The starting design was a nanobody (VHH) modelled against a helical surface of a U3 small nucleolar RNA-associated protein 6 N-terminal domain-containing protein from Pentapetalae. All structures and effects on binding described here were computed by a structure prediction model, not measured at the bench.

Target: MADVVQFKLERMLNELDDLERRGLFSRREIAEIVKKRRKFEYRLKRPSPLKEDFLAYIDYEKQLDALRRLRKKSVLKKVRREKVEKVRLRLRRRVEDSRHLPACHEPV

Starting nanobody: QVQLQESGGGLVQPGGSLRLSCAASGDISSILVMGWYRQSPGKQRELVATILSRSSETHVYSVKGRFTISRENAKNAWYLQMNSLKPEDTGVYYCHAILREYPDSWGQGTQVTVSS

Backbone model:
């Protein structure tokens, strides 16, 4: 019992730290996730847990997984757009610099 | 299936605030995640904010902390509170839902214009 609970808590903390480090969830959101998961785990430790308690926990985890995947996809898309924009700015600057080249009419 | 209807868009001055609403109908229990996207002129649609569909206390900041998404459980409605608006926030704002067993649902969009 204690060993299983300790393994769950440790795995949960490591997962949540990774999500925060990657910028997918804020510290406040992580605290809410921990609170919700503990509440579900407590309900399942009752002598005769209801089928509805298991289904609610599964639904919550599906919601979290969908949100994580959405945010991961959005972050990757934003990074690609930023790389493209940097290339566009470099090209625009090269055109601007070539436009300011000294005019050949200045030499005799 | 789920139908989404946005409202609350309009013209607002820079520095102002606006609150967008998204009303959902149909198979509400199938919604996993609600979100707001925006499309500025000449740009691709981008994610603005997301929330778990059944969260009553989730606060999700976006756009450097100026936007907040929230839910009103009794009305099957989600809100995007937009503060300190800037001209670059101008665009069409779309409500979006990820569903358990259906393709994603999108609203038709609501125009937000930030101009003096």
């Amino acid at each position: 019992m204690a060993d299983v609970v300790q393994f769950k808590l440790e795995r949960m903390l490591n997962e949540l730290d990774d999500l925060e480090r990657r910028g997918l969830f804020s510290r406040r959101e992580i605290a809410e996730i921990v609170k919700k998961r503990r509440k579900f785990e407590y309900r399942l430790k009752r002598p005769s847990p209801l089928k509805e308690d298991f289904l609610a926990y599964i639904d919550y985890e599906k919601q979290l997984d969908a949100l994580r995947r959405l945010r991961k996809k959005s972050v990757l898309k934003k990074v690609r757009r930023e790389k493209v924009e940097k290339v566009r700015l470099r090209l625009r600057r090269r055109v601007e610099d070539s436009r300011h080249l000294p005019a050949c009419h200045e030499p005799v | 299936q789920v139908q989404l209807q946005e409202s609350g868009g309009g013209l607002v001055q820079p520095g102002g605030s606006l609150r967008l609403s998204c009303a959902a109908s149909g198979d509400i229990s199938s919604i996993l995640v609600m979100g707001w996207y925006r499309q500025s002129p000449g740009k691709q649609r981008e994610l603005v904010a997301t929330i778990l569909s059944r969260s009553s206390e989730t606060h999700v900041y976006s756009v450097k902390g100026r936007f907040t998404i929230s839910r009103e459980n009794a009305k099957n409605a989600w809100y995007l509170q937009m503060n300190s608006l800037k001209p670059e926030d101008t665009g069409v704002y779309y409500c979006h839902a990820i569903l358990r067993e259906y393709p994603d649902s999108w609203g038709q969009g609501t125009q937000v214009t930030v101009s003096s």

Numbering runs sequentially along each chain and follows no antibody scheme. From CDR1, L32 lay against target Q63 and A66, and V33 against A66 and L67. From CDR2, L52 nestled among target Y60, Q63, L64 and L67, while T50 met L67 and L70 and hydrogen-bonded to R71. Binder S53 and R54 hydrogen-bonded to target Q63, and both R54 and CDR3's R100 formed salt bridges with target D59. Further along, binder I98 covered target A66 and L70, and framework L47 rested on target S74.

## Round 1: L52K

With L52K, predicted affinity fell sharply. The leucine had sat among target Y60, Q63, L64 and L67, whereas the lysine variant could not be placed reliably. Burying a charge in that largely hydrophobic patch was probably costly.

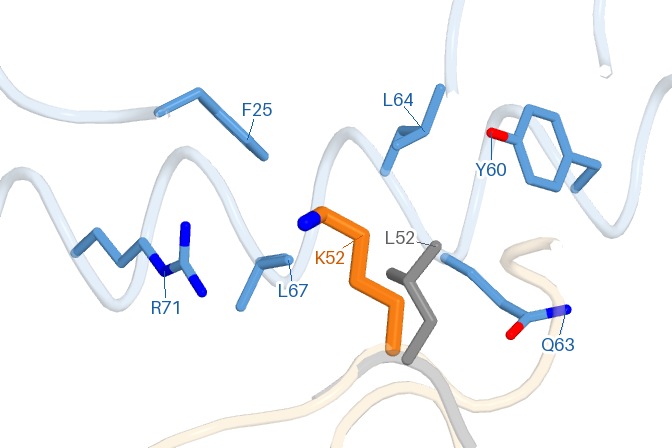
L52K overlaid on the earlier pose, with the old side chain gray, the new one orange, and target residues including Y60, L64 and L67 blue. Here and below, any dashes link polar atoms that lie close in one sampled model; only those that persist from model to model count as bonds in the text.

## Round 2: V33W

V33W made predicted binding far weaker. Valine had fitted against target A66 and L67, where an indole may have found too little room; no dependable complex emerged.

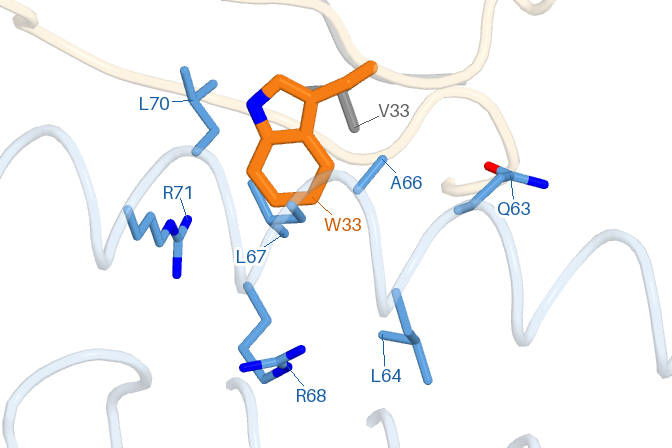
V33W overlaid on the earlier pose, near target A66, L67 and L70.

## Round 3: V33T

Predicted affinity also fell steeply with V33T. Threonine is about valine's size, yet the pose became uncertain, suggesting that the nonpolar surface of target A66 and L67 disfavored a hydroxyl as well as bulk.

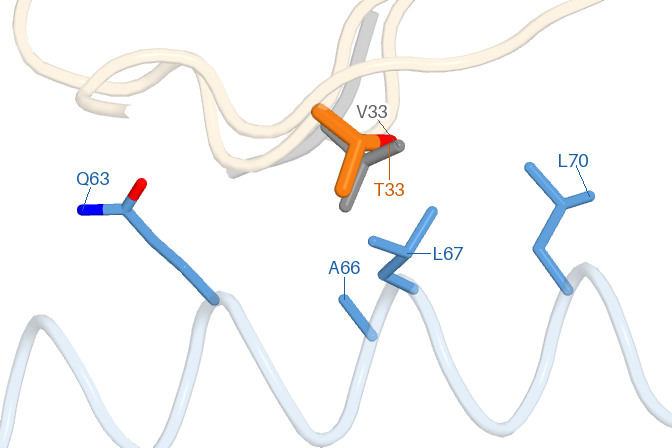
V33T beside target A66 and L67.

## Round 4: L52Y

L52Y gave much weaker predicted binding. The model no longer settled on a pose, perhaps because a rigid phenol could not follow the contours of target Y60, L64 and L67 as leucine had.

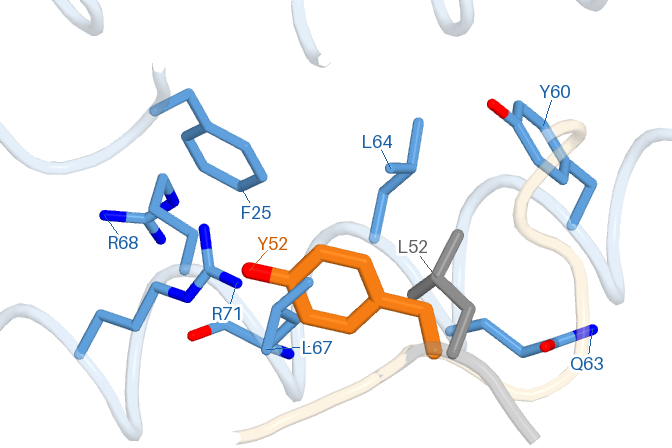
L52Y overlaid on the earlier pose, near target Y60, L64 and L67.

## Round 5: L52R

Predicted affinity fell with L52R, though less than with lysine. Again a charge replaced leucine's hydrophobic contacts, but without a trustworthy pose the milder penalty went unexplained.

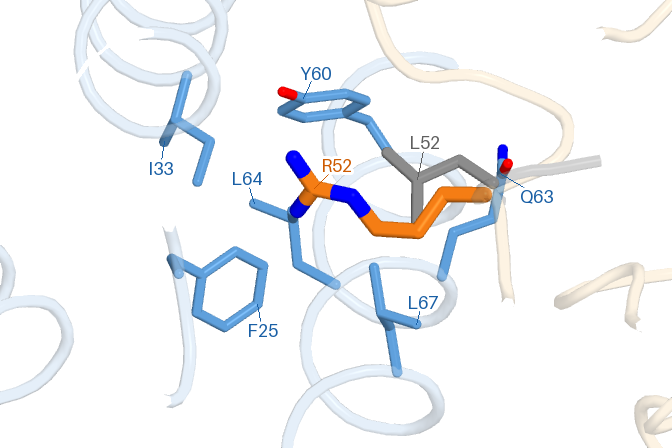
L52R overlaid on the earlier pose, near target Y60, Q63 and L64.

## Round 6: L52F

For L52F, predicted binding was far weaker. Phenylalanine offered target Y60, L64 and L67 a nonpolar partner and still failed to dock convincingly, so leucine's branched shape seemed to matter too.

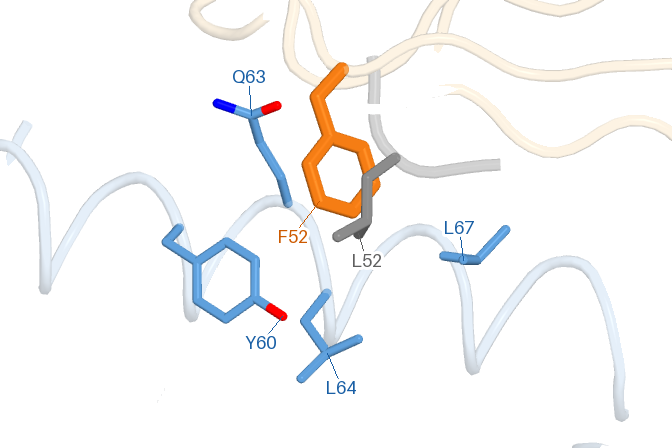
L52F among target Y60, Q63, L64 and L67.

## Round 7: R54P

R54P brought a large fall in predicted affinity. Arginine had paired with target D59 and made a backbone hydrogen bond to Q63. Proline, which lacks an amide hydrogen and restricts the backbone, may have distorted CDR2, though its placement was too uncertain to tell.

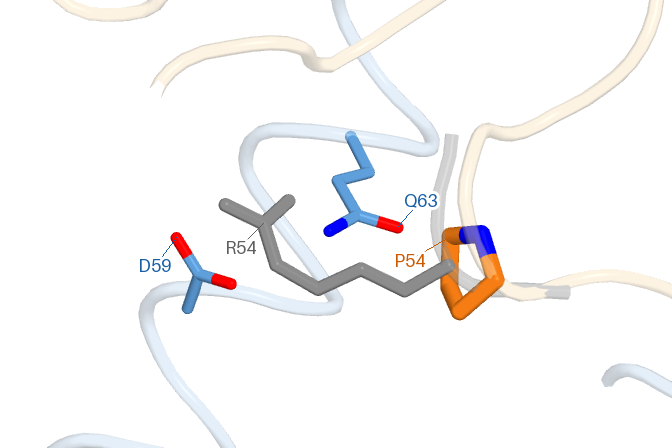
R54P beside target D59 and Q63.

## Round 8: V33Y

With V33Y, predicted binding was much weaker. No reliable arrangement replaced valine's fit against target A66 and L67, and crowding was a likely cause, as with tryptophan.

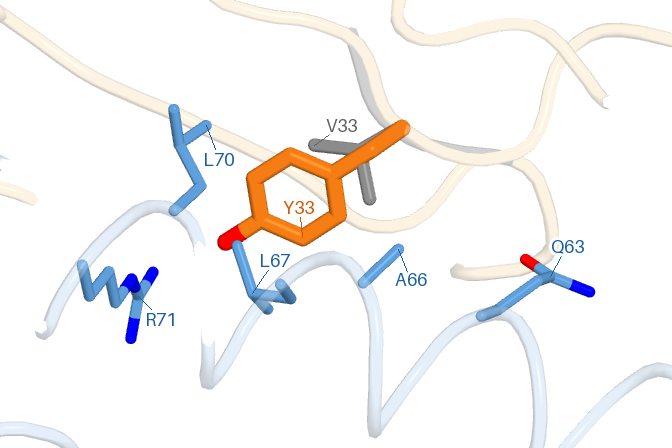
V33Y overlaid on the earlier pose, near target A66, L67 and L70.

## Round 9: H59Y

Predicted affinity fell with the CDR2 mutation H59Y. The histidine had only grazed target E29, and the variant's position was poorly defined, so the contacts did not explain the loss.

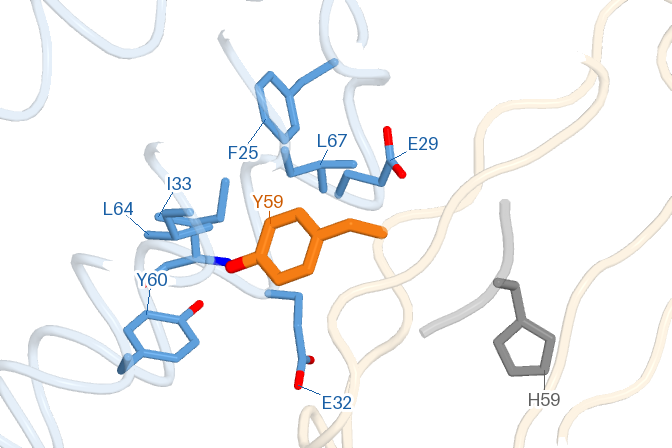
H59Y overlaid on the earlier pose, near target F25, E29 and E32.

## Round 10: L52S

L52S led to weaker predicted binding. Serine was presumably too small and polar to fill leucine's place among target Y60, L64 and L67, and the docking became doubtful.

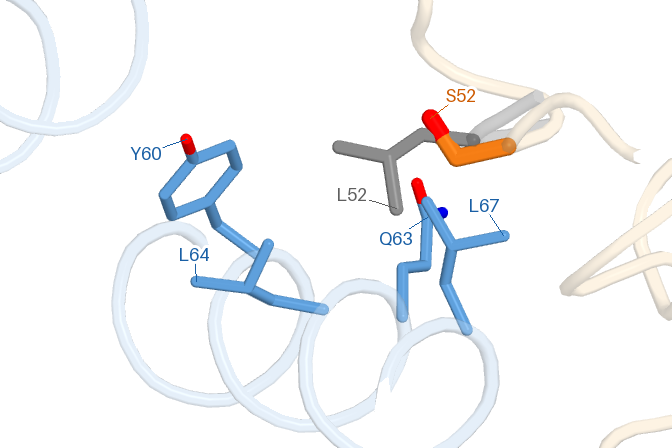
L52S among target Y60, Q63, L64 and L67.

## Round 11: R54K

After R54K, predicted affinity fell. Lysine kept the charge that had paired with target D59 but yielded no convincing pose. Positive charge alone was apparently not what this position needed.

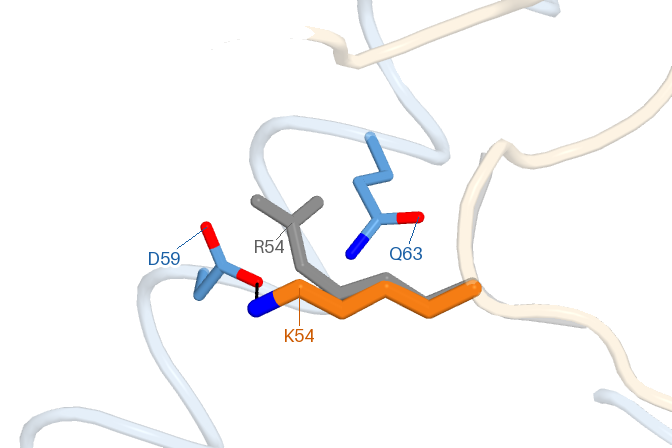
R54K beside target D59 and Q63.

## Round 12: R54N

R54N left predicted binding about the same. Asparagine lost the salt bridge to target D59 and only brushed Q63. Binder S53 also lost its backbone hydrogen bond to Q63, while binder L47 gained a possibly compensating contact with target R71. The starting sequence remained the working design.

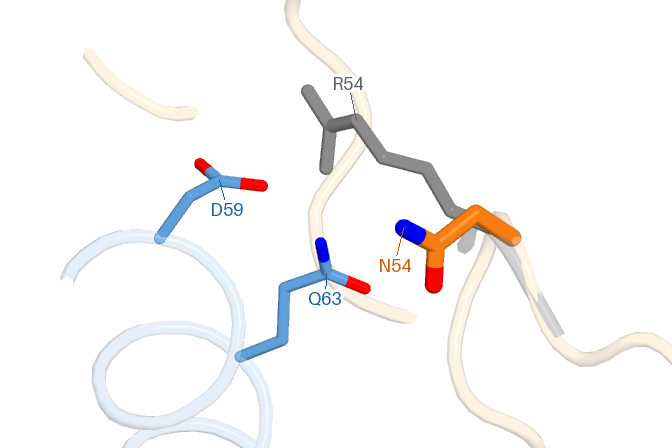
R54N beside target D59 and Q63.

## Round 13: R54A

With R54A, predicted affinity rose, and the mutation entered the working design. Alanine gave up the salt bridge to target D59 and the packing against Q63 but kept the backbone hydrogen bond to Q63. Taken together, the substitutions here suggested that backbone geometry mattered more than charge, and that a methyl group accommodated it well.

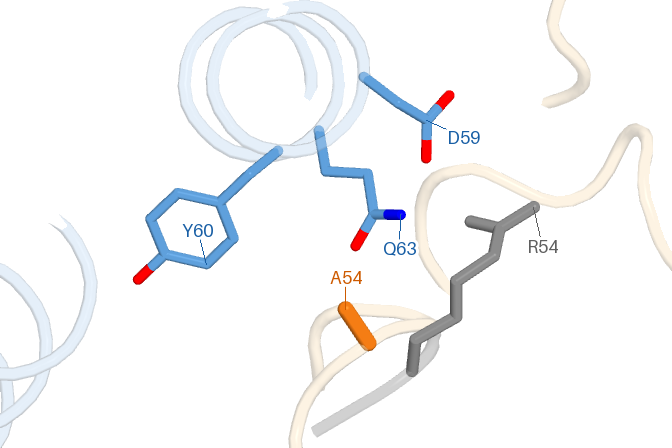
R54A beside target D59, Y60 and Q63.

## Round 14: S53R

Adding S53R made predicted binding stronger, and it too was carried forward. Arginine retained serine's backbone hydrogen bond to target Q63, lay against that residue and formed a salt bridge with D59. Binder L32 also gained contact with target K62, and binder A54 with target Y60. Position 53 seemed a better place than 54 from which to reach the aspartate.

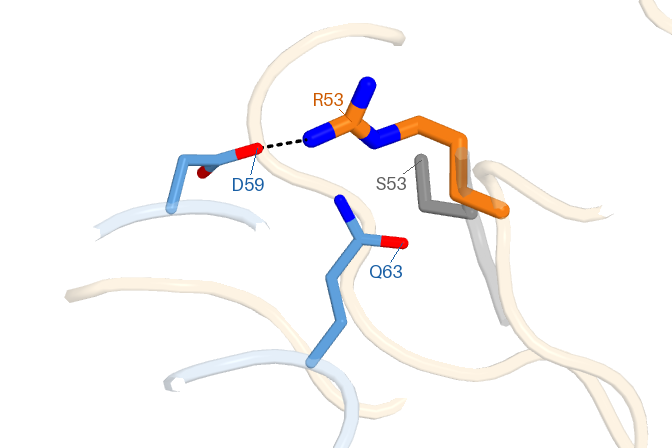
S53R beside target D59 and Q63.

## Round 15: T50I

T50I sent predicted affinity far below that of the working design. Threonine had touched target L67 and L70 and hydrogen-bonded to R71. Isoleucine removed the hydroxyl and added bulk, and either change might explain why no credible pose remained.

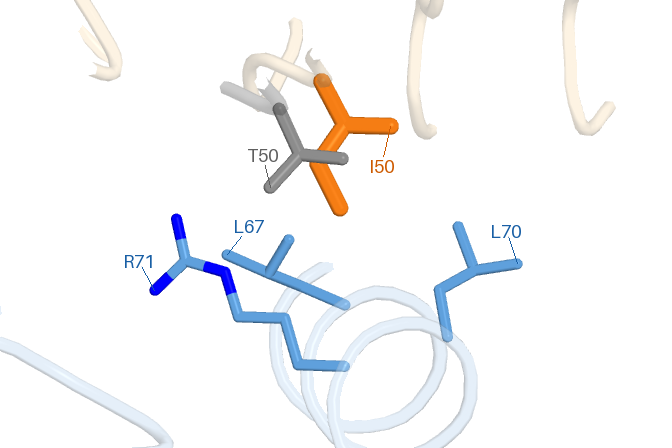
T50I beside target L67, L70 and R71.

## Round 16: I98L

Predicted affinity was essentially unchanged by I98L, which was not kept. Leucine held the contact with target A66 but lost L70, while binder S55 gained a hydrogen bond to target E32 and binder E57 settled against the same glutamate. These shifts may have cancelled out.

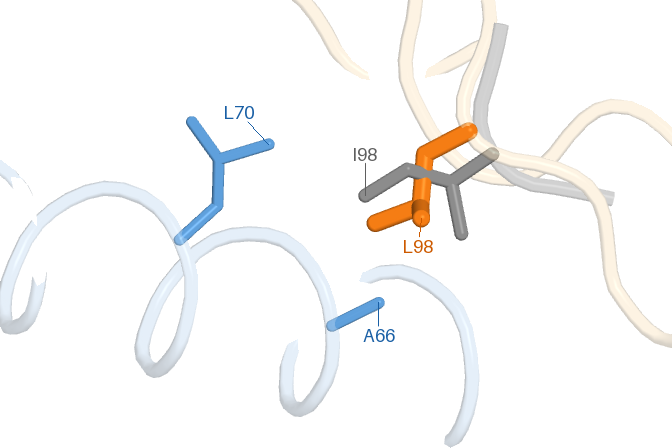
I98L beside target A66 and L70.

## Round 17: T50S

T50S gave stronger predicted binding and joined the working design. Serine shed threonine's packing against target L67 and L70, kept the hydrogen bond to R71 and added one involving the backbone. Set beside the isoleucine result, this suggested that a small polar residue engaging R71 was worth more here than hydrophobic contact.

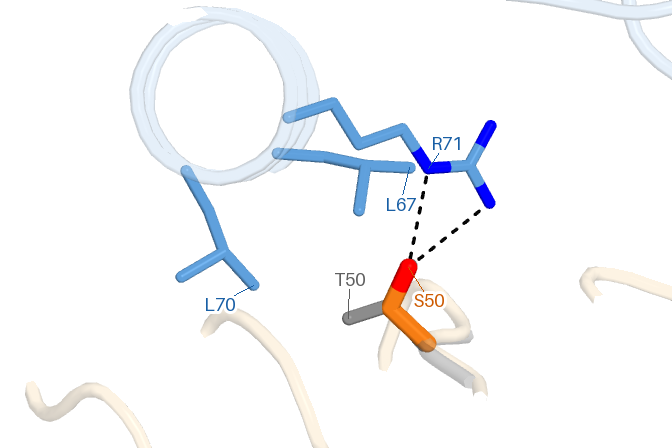
T50S beside target L67, L70 and R71.

## The resulting design

The best design combined T50S, S53R and R54A. Its predicted binding was far stronger than the starting nanobody's, and its interface was modelled with confidence.

Final nanobody: QVQLQESGGGLVQPGGSLRLSCAASGDISSILVMGWYRQSPGKQRELVASILRASSETHVYSVKGRFTISRENAKNAWYLQMNSLKPEDTGVYYCHAILREYPDSWGQGTQVTVSS

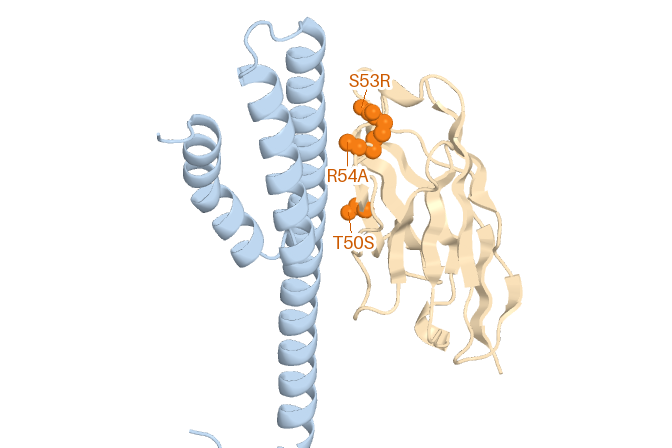
The whole final complex, with the target pale blue, the binder pale orange, and the side chains of S50, R53 and A54 as orange spheres.

## What this target wants

The predictions favored compact aliphatic side chains at the center of the interface: binder L52 among target Y60, Q63, L64 and L67, and binder V33 against A66 and L67. Around them, binder L32 covered target K62, Q63 and A66, binder L47 met L70 and S74, and binder I98 lay on L70. Leucine served about equally well at 98, while positions 32 and 47 were never varied.

For the polar contacts, they favored a small hydroxyl side chain at binder position 50 facing target R71, an arginine at 53 reaching target D59 alongside binder R100, and an alanine at 54. That arrangement preserved the loop's backbone hydrogen bonds to target Q63, and in the final model A54 also made one to target K36.

The choices to avoid in the binder, by these predictions, were aromatic, charged or small polar residues at 52, large aromatics or threonine at 33, isoleucine at 50, proline or lysine at 54, and tyrosine at 59.